Interviewer: The target is a DUF4327 domain-containing protein from Cyanobacterium: MPNKQVIHPMVKLQQKVVSLVNSEIIKPNDSIGKIALLFGDQWSFFKSELVAYGFSMQDPVSDILVVETWDD

The starting antibody Fv, numbered sequentially along each chain, is: VH: EVQLQESGPSLVKPSQTLSLTCSVTGDSISINYWSWIRKFPGNKLEYMGYIKGERRKYYHPSLKSRISITRDTSKNQYYLQLNSVTTEDTATYYCASYYGDVWGAGTTVTVSS VL: DIVLTQSPATLSVTPGDSVSLSCRASQSTLQLHHWYQQKSHESPRLLIKYVSERASGIPSRFSGSGSGTDFTLSINSVETEDFGMYFCQQMYLGSFTFGGGTKLEIK

This is the structural model for those sequences.
């Protein structure tokens, strides 16, 4: 089968968080709730997905960085 | 003060399942991350995995096919199950908080015929 | 997997000496890099988290630094209780690994 380049929405979130930490806009131990404003209208979707994965808004951003794979 | 204590068998035969319990006092396991780490002869450490809540688990890739980490919030305990052990699983097993600020005393498990 | 290489394997010093322990990562760990101490017959103890943040109760003679792939634990004026094993750890992108350790021993 040809390789389909479908990027899971949560992989896009994770990549954005990596970029923000790497550029020092956020710190690894900042709370997930702190990044809400950086995602604007998309936040309600991402928050819902994070909660479904077992994240809390008080969890550190670094917890997003440790996820190996996201379910489709 | 948060305290963790490992319990379980000190001797397991090859091909059997190793089952360990971590008892937590001084904090609720429902909120934080809780991990299992083992130290092999020769002072090599391996992060085996963690559990947070019902949905967030991590397992070391080399162990994914035979490891399970579970919890019982009513007992404030979490568990390690490692199937199909070999002599290479002989180690001291520690439970620890995810961020490594609290560790149990460790329990030595020998896998031998 | 991210491999952490610690050097030296053994470091022999006299109390009062200042020392640096090296941990090199095979790829960037961002800031998810930690240091642990383990003395004989004891459980590991967190010293430094997120590269440079001293854990609660850790004396100021311990400090951490580094970025990218090169990280250092420094101990100013080693005390007799500091002898033992030191491990670095990283926790980036589902890769949770420890370095092989450095043994700090009395000369």
């Amino acid at each position: 089968m040809p390789n389909k380049q479908v990027i899971h929405p949560m992989v896009k979130l994770q990549q954005k968080v990596v970029s923000l930490v790497n550029s020092e806009i956020i710190k690894p131990n900042d709370s997930i709730g702190k990044i809400a404003l950086l995602f604007g209208d998309q936040w309600s979707f991402f928050k819902s997905e994070l909660v479904a994965y077992g994240f809390s808004m008080q969890d550190p951003v670094s917890d997003i960085l440790v996820v190996e794979t996201w379910d489709d | 003060e948060v305290q963790l204590q490992e319990s379980g068998p000190s001797l397991v035969k090859p091909s059997q399942t190793l089952s360990l319990t971590c008892s937590v006092t001084g904090d609720s396991i429902s909120i934080n991350y809780w991990s299992w780490i083992r130290k092999f002869p020769g002072n090599k450490l391996e992060y085996m995995g963690y559990i947070k809540g019902e949905r967030r688990k991590y397992y070391h890739p080399s162990l994914k096919s035979r490891i399970s980490i579970t919890r019982d919030t009513s007992k404030n305990q979490y568990y390690l199950q490692l199937n199909s052990v070999t002599t290479e699983d002989t180690a001291t097993y520690y439970c620890a908080s995810y961020y490594g600020d609290v560790w149990g005393a460790g329990t030595t498990v020998t896998v031998s015929s | 997997d991210i491999v952490l290489t610690q050097s030296p394997a053994t470091l022999s010093v006299t109390p009062g000496d200042s020392v640096s322990l090296s941990c090199r990562a095979s790829q960037s760990t961002l800031q998810l890099h930690h240091w642990y101490q383990q003395k004989s017959h004891e459980s590991p103890r967190l010293l430094i988290k997120y590269v440079s943040e001293r854990a609660s109760g850790i004396p100021s003679r311990f400090s951490g630094s580094g970025s990218g792939t090169d990280f250092t634990l420094s101990i100013n004026s080693v005390e007799t209780e500091d002898f033992g094993m030191y491990f670095c750890q990283q926790m980036y992108l589902g890769s949770f690994t420890f370095g092989g350790g450095t043994k700090l021993e009395i000369k």

How does it sit?

Designer: Every structure and effect on binding here comes from a prediction model's assessment of the interface, not from measurement. Heavy R55 and R56 lie along target residues 52 to 55. Heavy Y33 and Y99 hydrogen-bond to target D63, while heavy K52 and K64 form salt bridges with target D59 and E68, respectively. The light chain covers target N22, P28, N29 and S62, and its L93 and G94 pair backbone to backbone with target L65 and V66.

Interviewer: The first trial changes the light chain: L to A at position 32, Y to N at 92, G to N at 94 and F to R at 96. What happens?

Designer: It ranks worse than the start. In the start, light L32 and Y92 rest on target L65, and light G94 and F96 meet target V66. The variant has no reliable placement, plausibly because smaller or polar side chains suit that hydrophobic patch poorly.

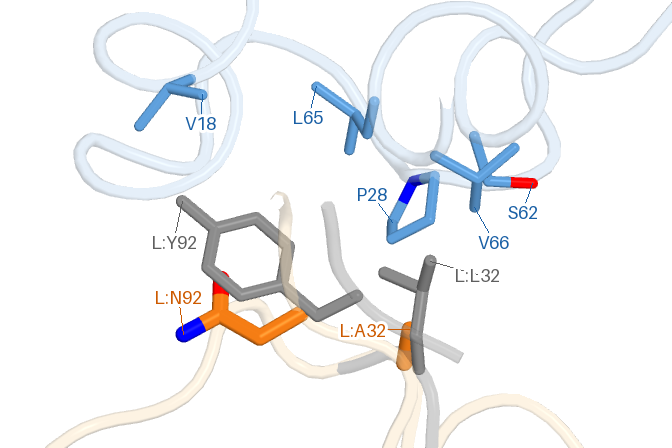
Light L to A at 32 and Y to N at 92, with old side chains gray, new ones orange, and target P28, L65 and V66 blue. Only one of the repeated predictions is pictured each time, with dashes for its possible hydrogen bonds; the text goes by what most predictions agree on, which may be fewer bonds.

Interviewer: What about heavy Y to S at position 98, with light Q to D at 31, Y to V at 50 and L to K at 93?

Designer: It underperforms in silico. Among the starting contacts at stake, light Y50 lies against target P28 and N29 and hydrogen-bonds to S62. Valine has neither the ring nor the hydroxyl, but the new arrangement is too uncertain to assign blame.

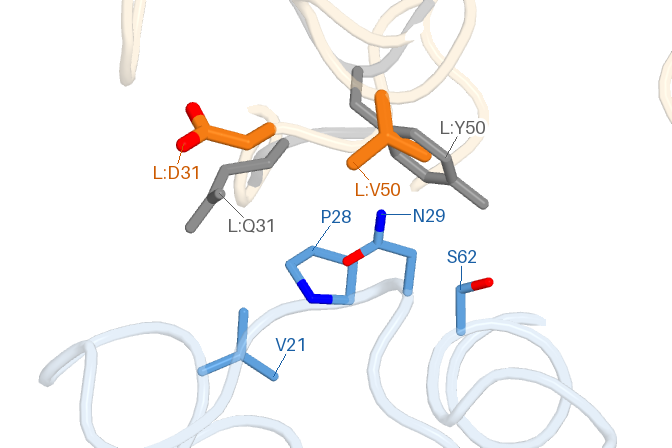
Light Y to V at 50 and Q to D at 31, with target P28, N29 and S62.

Interviewer: And heavy R to L at position 55, with light Q to V at 31, Y to N at 50 and Y to F at 92?

Designer: By the model, it is less likely to bind. Leucine cannot keep heavy R55's side-chain hydrogen bond to the target A52 backbone, and asparagine offers target P28 less surface than light Y50 does. Those are possible costs, since no dependable structure emerges.

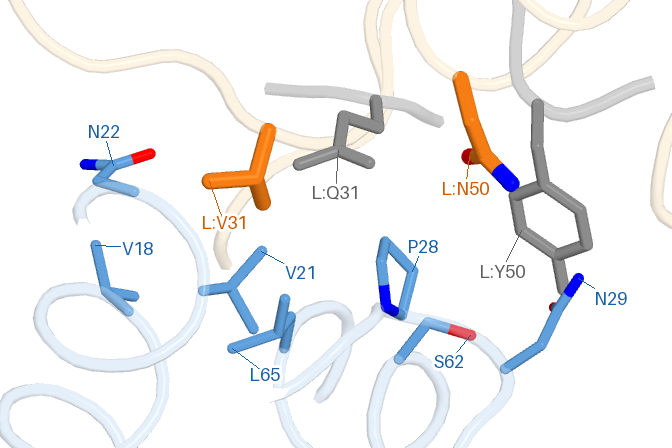
Light Y to N at 50 and Q to V at 31, with target P28, N29 and S62.

Interviewer: Suppose heavy R to Q at position 55 comes with light Q to I at 31, L to M at 93 and F to M at 96?

Designer: The modelled interaction gets weaker. Light F96 originally rests on target V66, and flexible methionine may be a poor substitute for its ring. The model cannot settle on a pose, so the cause stays open.

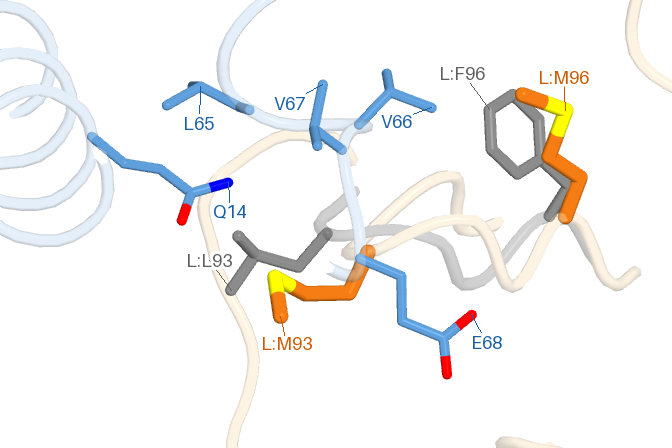
Light L to M at 93 and F to M at 96, with target L65 and V66.

Interviewer: Take heavy R to W at position 55, with light L to Y at 30, Y to N at 50 and Y to D at 92.

Designer: That ranks worse, and its placement is doubtful. Bulky rings replace heavy R55 by target Y53 and light L30 by target N22. Aspartate also puts a charge where light Y92 meets target L65, which could be costly.

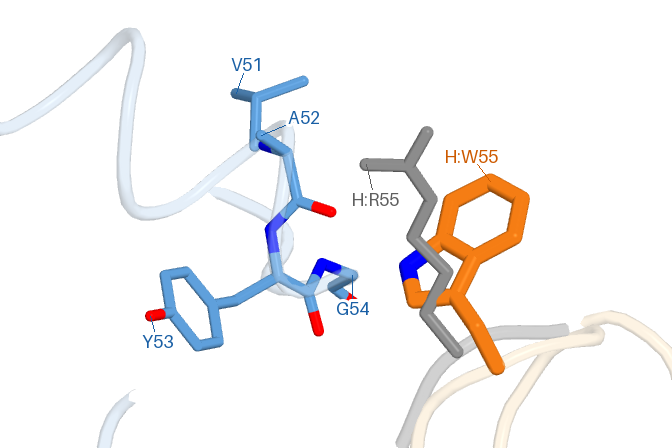
Heavy R to W at 55, with the variant laid onto the earlier pose beside target A52 and Y53.

Interviewer: How about heavy R to I at position 55 and Y to L at 58, with light Y to R at 50 and Y to F at 92?

Designer: The start outperforms it in silico. Heavy Y58 only grazes target E68, whereas light Y50 covers target P28, N29 and S62. Losing that ring may matter more, though there are no trustworthy new contacts to check.

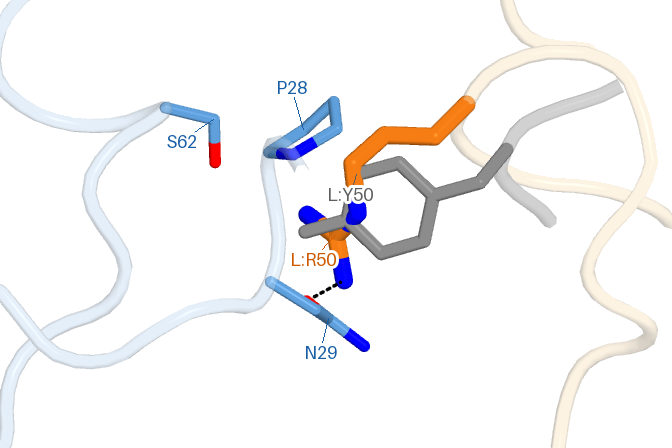
Light Y to R at 50, with target P28, N29 and S62.

Interviewer: And heavy G to S at position 53, with light Q to N at 31, H to L at 33 and F to I at 96?

Designer: It ranks worse, leaving the start as the current lead. Heavy G53 and light H33 have no lasting target contact, while light Q31 and F96 meet target P28 and V66, respectively. With the variant's pose unresolved, the contacts do not explain the drop.

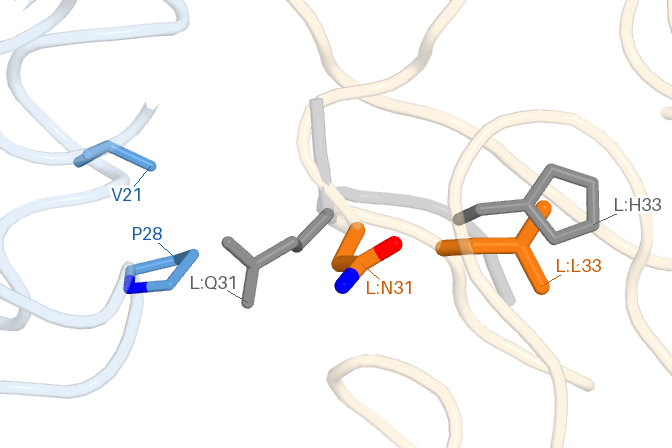
Light Q to N at 31 and H to L at 33, with target V21 and P28.

Interviewer: What comes of heavy G to S at position 53 and R to L at 56, with light H to F at 33 and Y to F at 92?

Designer: It ranks better and becomes the current lead. Heavy S53 adds a hydrogen bond to the target Y53 backbone. Heavy L56 keeps arginine's contact with target Y53 and F55 and reaches V67 and W70, a hydrophobic group that plausibly suits leucine. Light F33 stays off the target, and light F92 only skims it. The mutations share the credit.

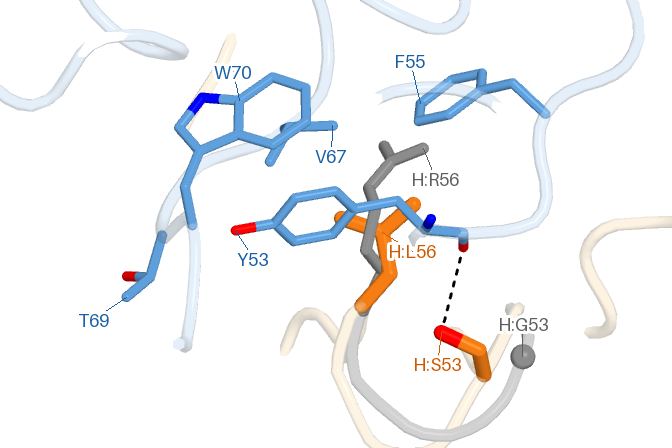
Heavy R to L at 56 and G to S at 53, with the old binder laid onto the new pose by target Y53, F55, V67 and W70.

Interviewer: On that lead, what does heavy Y to V at position 33 do alone?

Designer: The modelled interaction weakens. Tyrosine touches target D63 and hydrogen-bonds to its backbone, while valine makes no steady contact. Heavy K52 gains a salt bridge to target D63, apparently too little compensation here, and heavy L56 loses target W70.

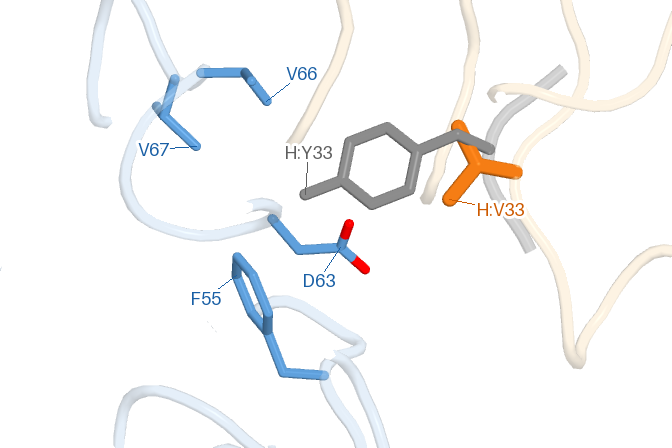
Heavy Y to V at 33, with target D63 and V66.

Interviewer: Next is heavy Y to N at position 98, with light L to I at 30, Q to N at 31 and L to I at 32.

Designer: It ranks far better, so all four carry forward. Light position 30 trades target N22 for V21 while keeping V18, and light I32 adds target P28 to S62 and L65. Isoleucine's branching may fit these nonpolar surfaces more closely, though neither mutation is isolated. Light N31 eases off target P28. Heavy N98 gives up target V66, which heavy Y33 and Y99 now touch.

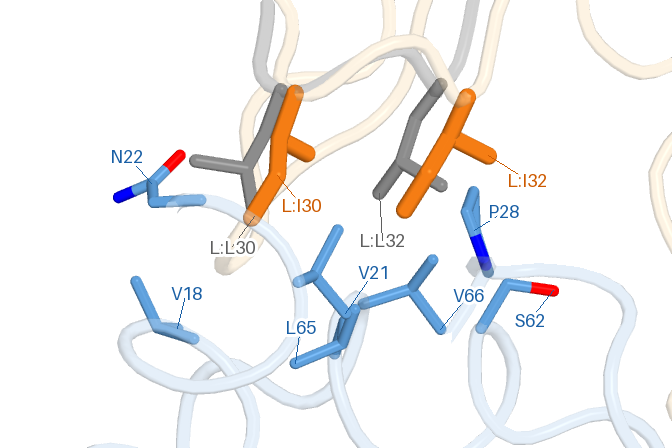
Light L to I at 30 and 32, with target V18, V21, P28 and L65.

Interviewer: Then, in the light chain, I to L at positions 30 and 32, M to P at 91 and F to Y at 92?

Designer: It is far less likely to bind, by the model. Light L30 loses target V21, and light Y92 touches target L65 where phenylalanine touches V18. Light L32 and P91 keep their partners. Proline might strain the loop, but the contacts alone hardly explain so large a drop.

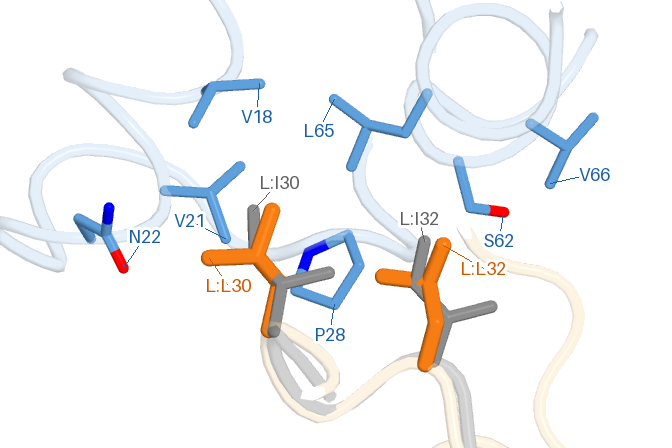
Light I to L at 30 and 32, with target V18, V21, P28 and L65.

Interviewer: What does heavy Y to V at position 33 do on the current lead?

Designer: Here it outperforms in silico, and it is kept. Valine loses tyrosine's backbone hydrogen bond to target D63 and its contact with V66. Heavy K52 again gains the salt bridge to target D63, and this time heavy Y99 also settles against that residue. The value of this mutation seems to depend on the surrounding residues.

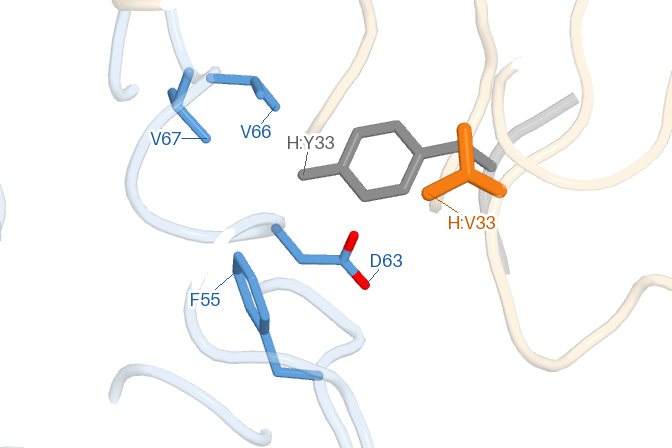
Heavy Y to V at 33, with target F55, D63 and V66.

Interviewer: How about heavy Y to R at position 50 and R to L at 55, with light M to L at 91 and F to D at 92?

Designer: The modelled interaction gets much weaker. Light D92 abandons phenylalanine's contacts with target V18 and L65, as might be expected of a charge beside hydrophobic residues. Heavy R50 gains a hydrogen bond to the target V66 backbone, but heavy K64 loses its salt bridge to target E68.

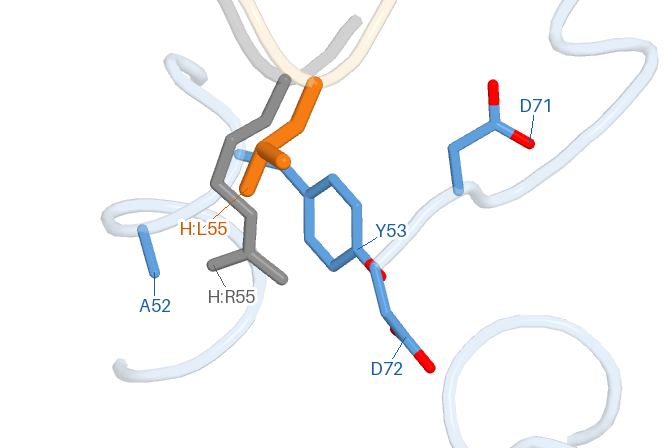
Heavy R to L at 55, with target Y53 and D72.

Interviewer: And heavy R to W at position 55, with light N to L at 31, F to Q at 92 and G to F at 94?

Designer: It ranks far worse. Light F94 touches target E68 but loses glycine's backbone hydrogen bond to target V66, perhaps because the loop needs glycine's flexibility. Light Q92 only brushes target L65, and heavy W55 loses arginine's hydrogen bond to target Y53. Light L31 reaches target V18 and L65, apparently without making up for this.

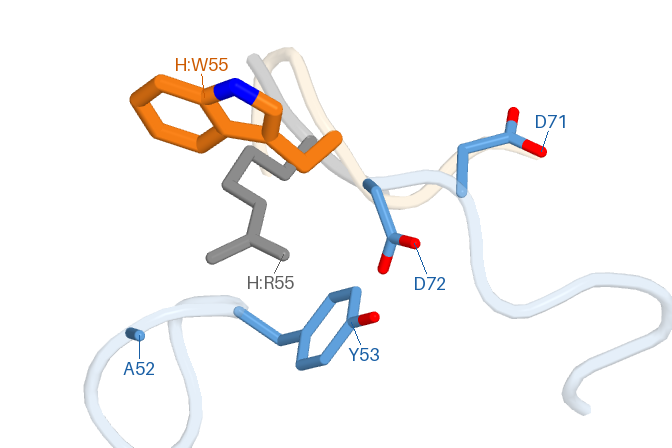
Heavy R to W at 55, with target A52 and Y53.

Interviewer: What about heavy S to L at position 53, with light I to A at 30, Y to F at 50 and E to G at 53?

Designer: It underperforms badly in silico. Hydrogen bonds vanish from heavy S53 to the target Y53 backbone, from light Y50 to target S62, and from light E53 to target N29. Light F50 keeps the ring contacts, but light A30 scarcely reaches target V21. The losses probably add up.

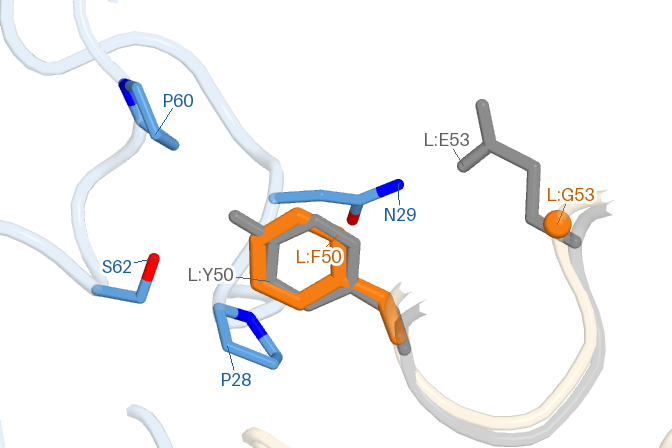
Light Y to F at 50 and E to G at 53, with target P28, N29 and S62.

Interviewer: What does heavy R to L at position 55 do by itself?

Designer: It ranks about the same, so the current lead stays. Leucine loses the hydrogen bond to target Y53 but still lies against it. That bond looks dispensable here, suggesting this mutation alone does not account for the large drop when it accompanies light D92 and the others.

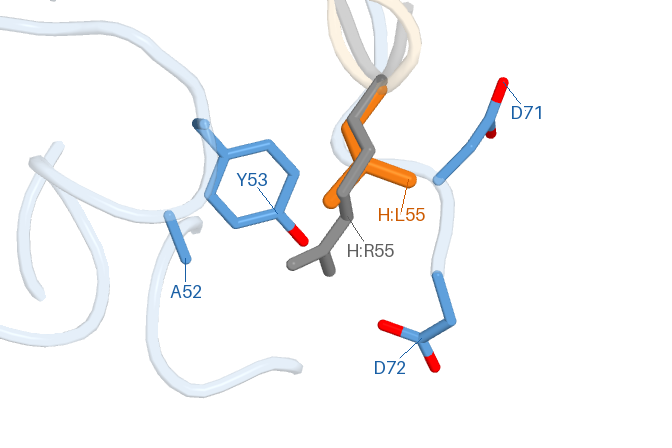
Heavy R to L at 55, with target A52 and Y53.

Interviewer: And heavy N to V at position 32?

Designer: That ranks worse. Asparagine grazes target D59, valine grazes D59 and D63, and light M91 loses target V66. A nonpolar group may suit this acidic edge less well, though such faint contacts explain little.

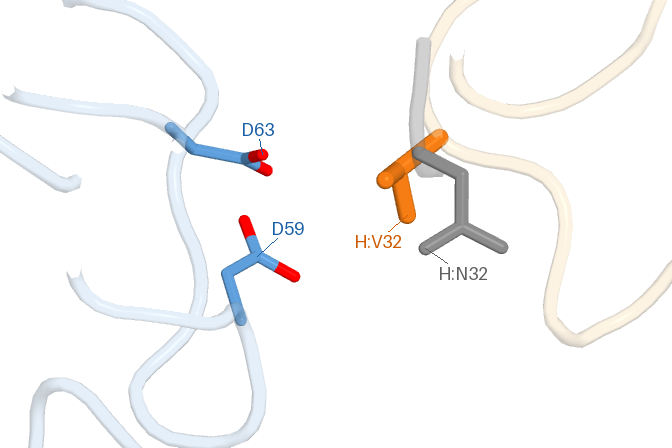
Heavy N to V at 32, with target D59 and D63.

Interviewer: Which design is best overall?

Designer: The current lead ranks far better than the start, with a confidently predicted interface. It carries heavy V33, S53, L56 and N98, and light I30, N31, I32, F33 and F92: VH: EVQLQESGPSLVKPSQTLSLTCSVTGDSISINVWSWIRKFPGNKLEYMGYIKSERLKYYHPSLKSRISITRDTSKNQYYLQLNSVTTEDTATYYCASNYGDVWGAGTTVTVSS VL: DIVLTQSPATLSVTPGDSVSLSCRASQSTINIFHWYQQKSHESPRLLIKYVSERASGIPSRFSGSGSGTDFTLSINSVETEDFGMYFCQQMFLGSFTFGGGTKLEIK

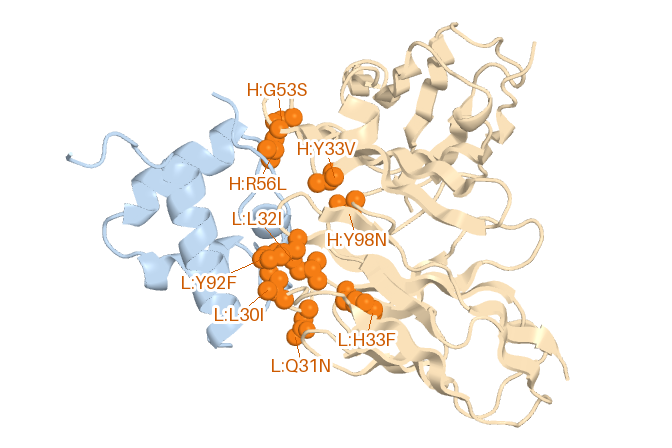
The final complex, with the target pale blue, the binder pale orange and side chains that differ from the start as orange spheres.

Interviewer: So what does this target want from a binder?

Designer: The predictions favor hydrophobic cover with well-placed polar partners, though most evidence comes from combined mutations. Light I30, I32 and F92 cover target V21, P28, V18 and L65, light M91 and F96 meet target V66, and heavy L56 fits target Y53, F55 and V67.

They also favor lysines at heavy 52 and 64 for target D59, D63 and E68, and hydrogen-bonding side chains at heavy S53 and Y99 and light Y50 and E53. Light L93 and G94 supply the backbone pairing. Heavy 55 accepts arginine or leucine, and valine at heavy 33 helps only in the later setting.

Designs rank worse when they put a polar residue at light 92, replace light Y50, G94 or F96, or put valine at heavy 32, so those are the changes to avoid.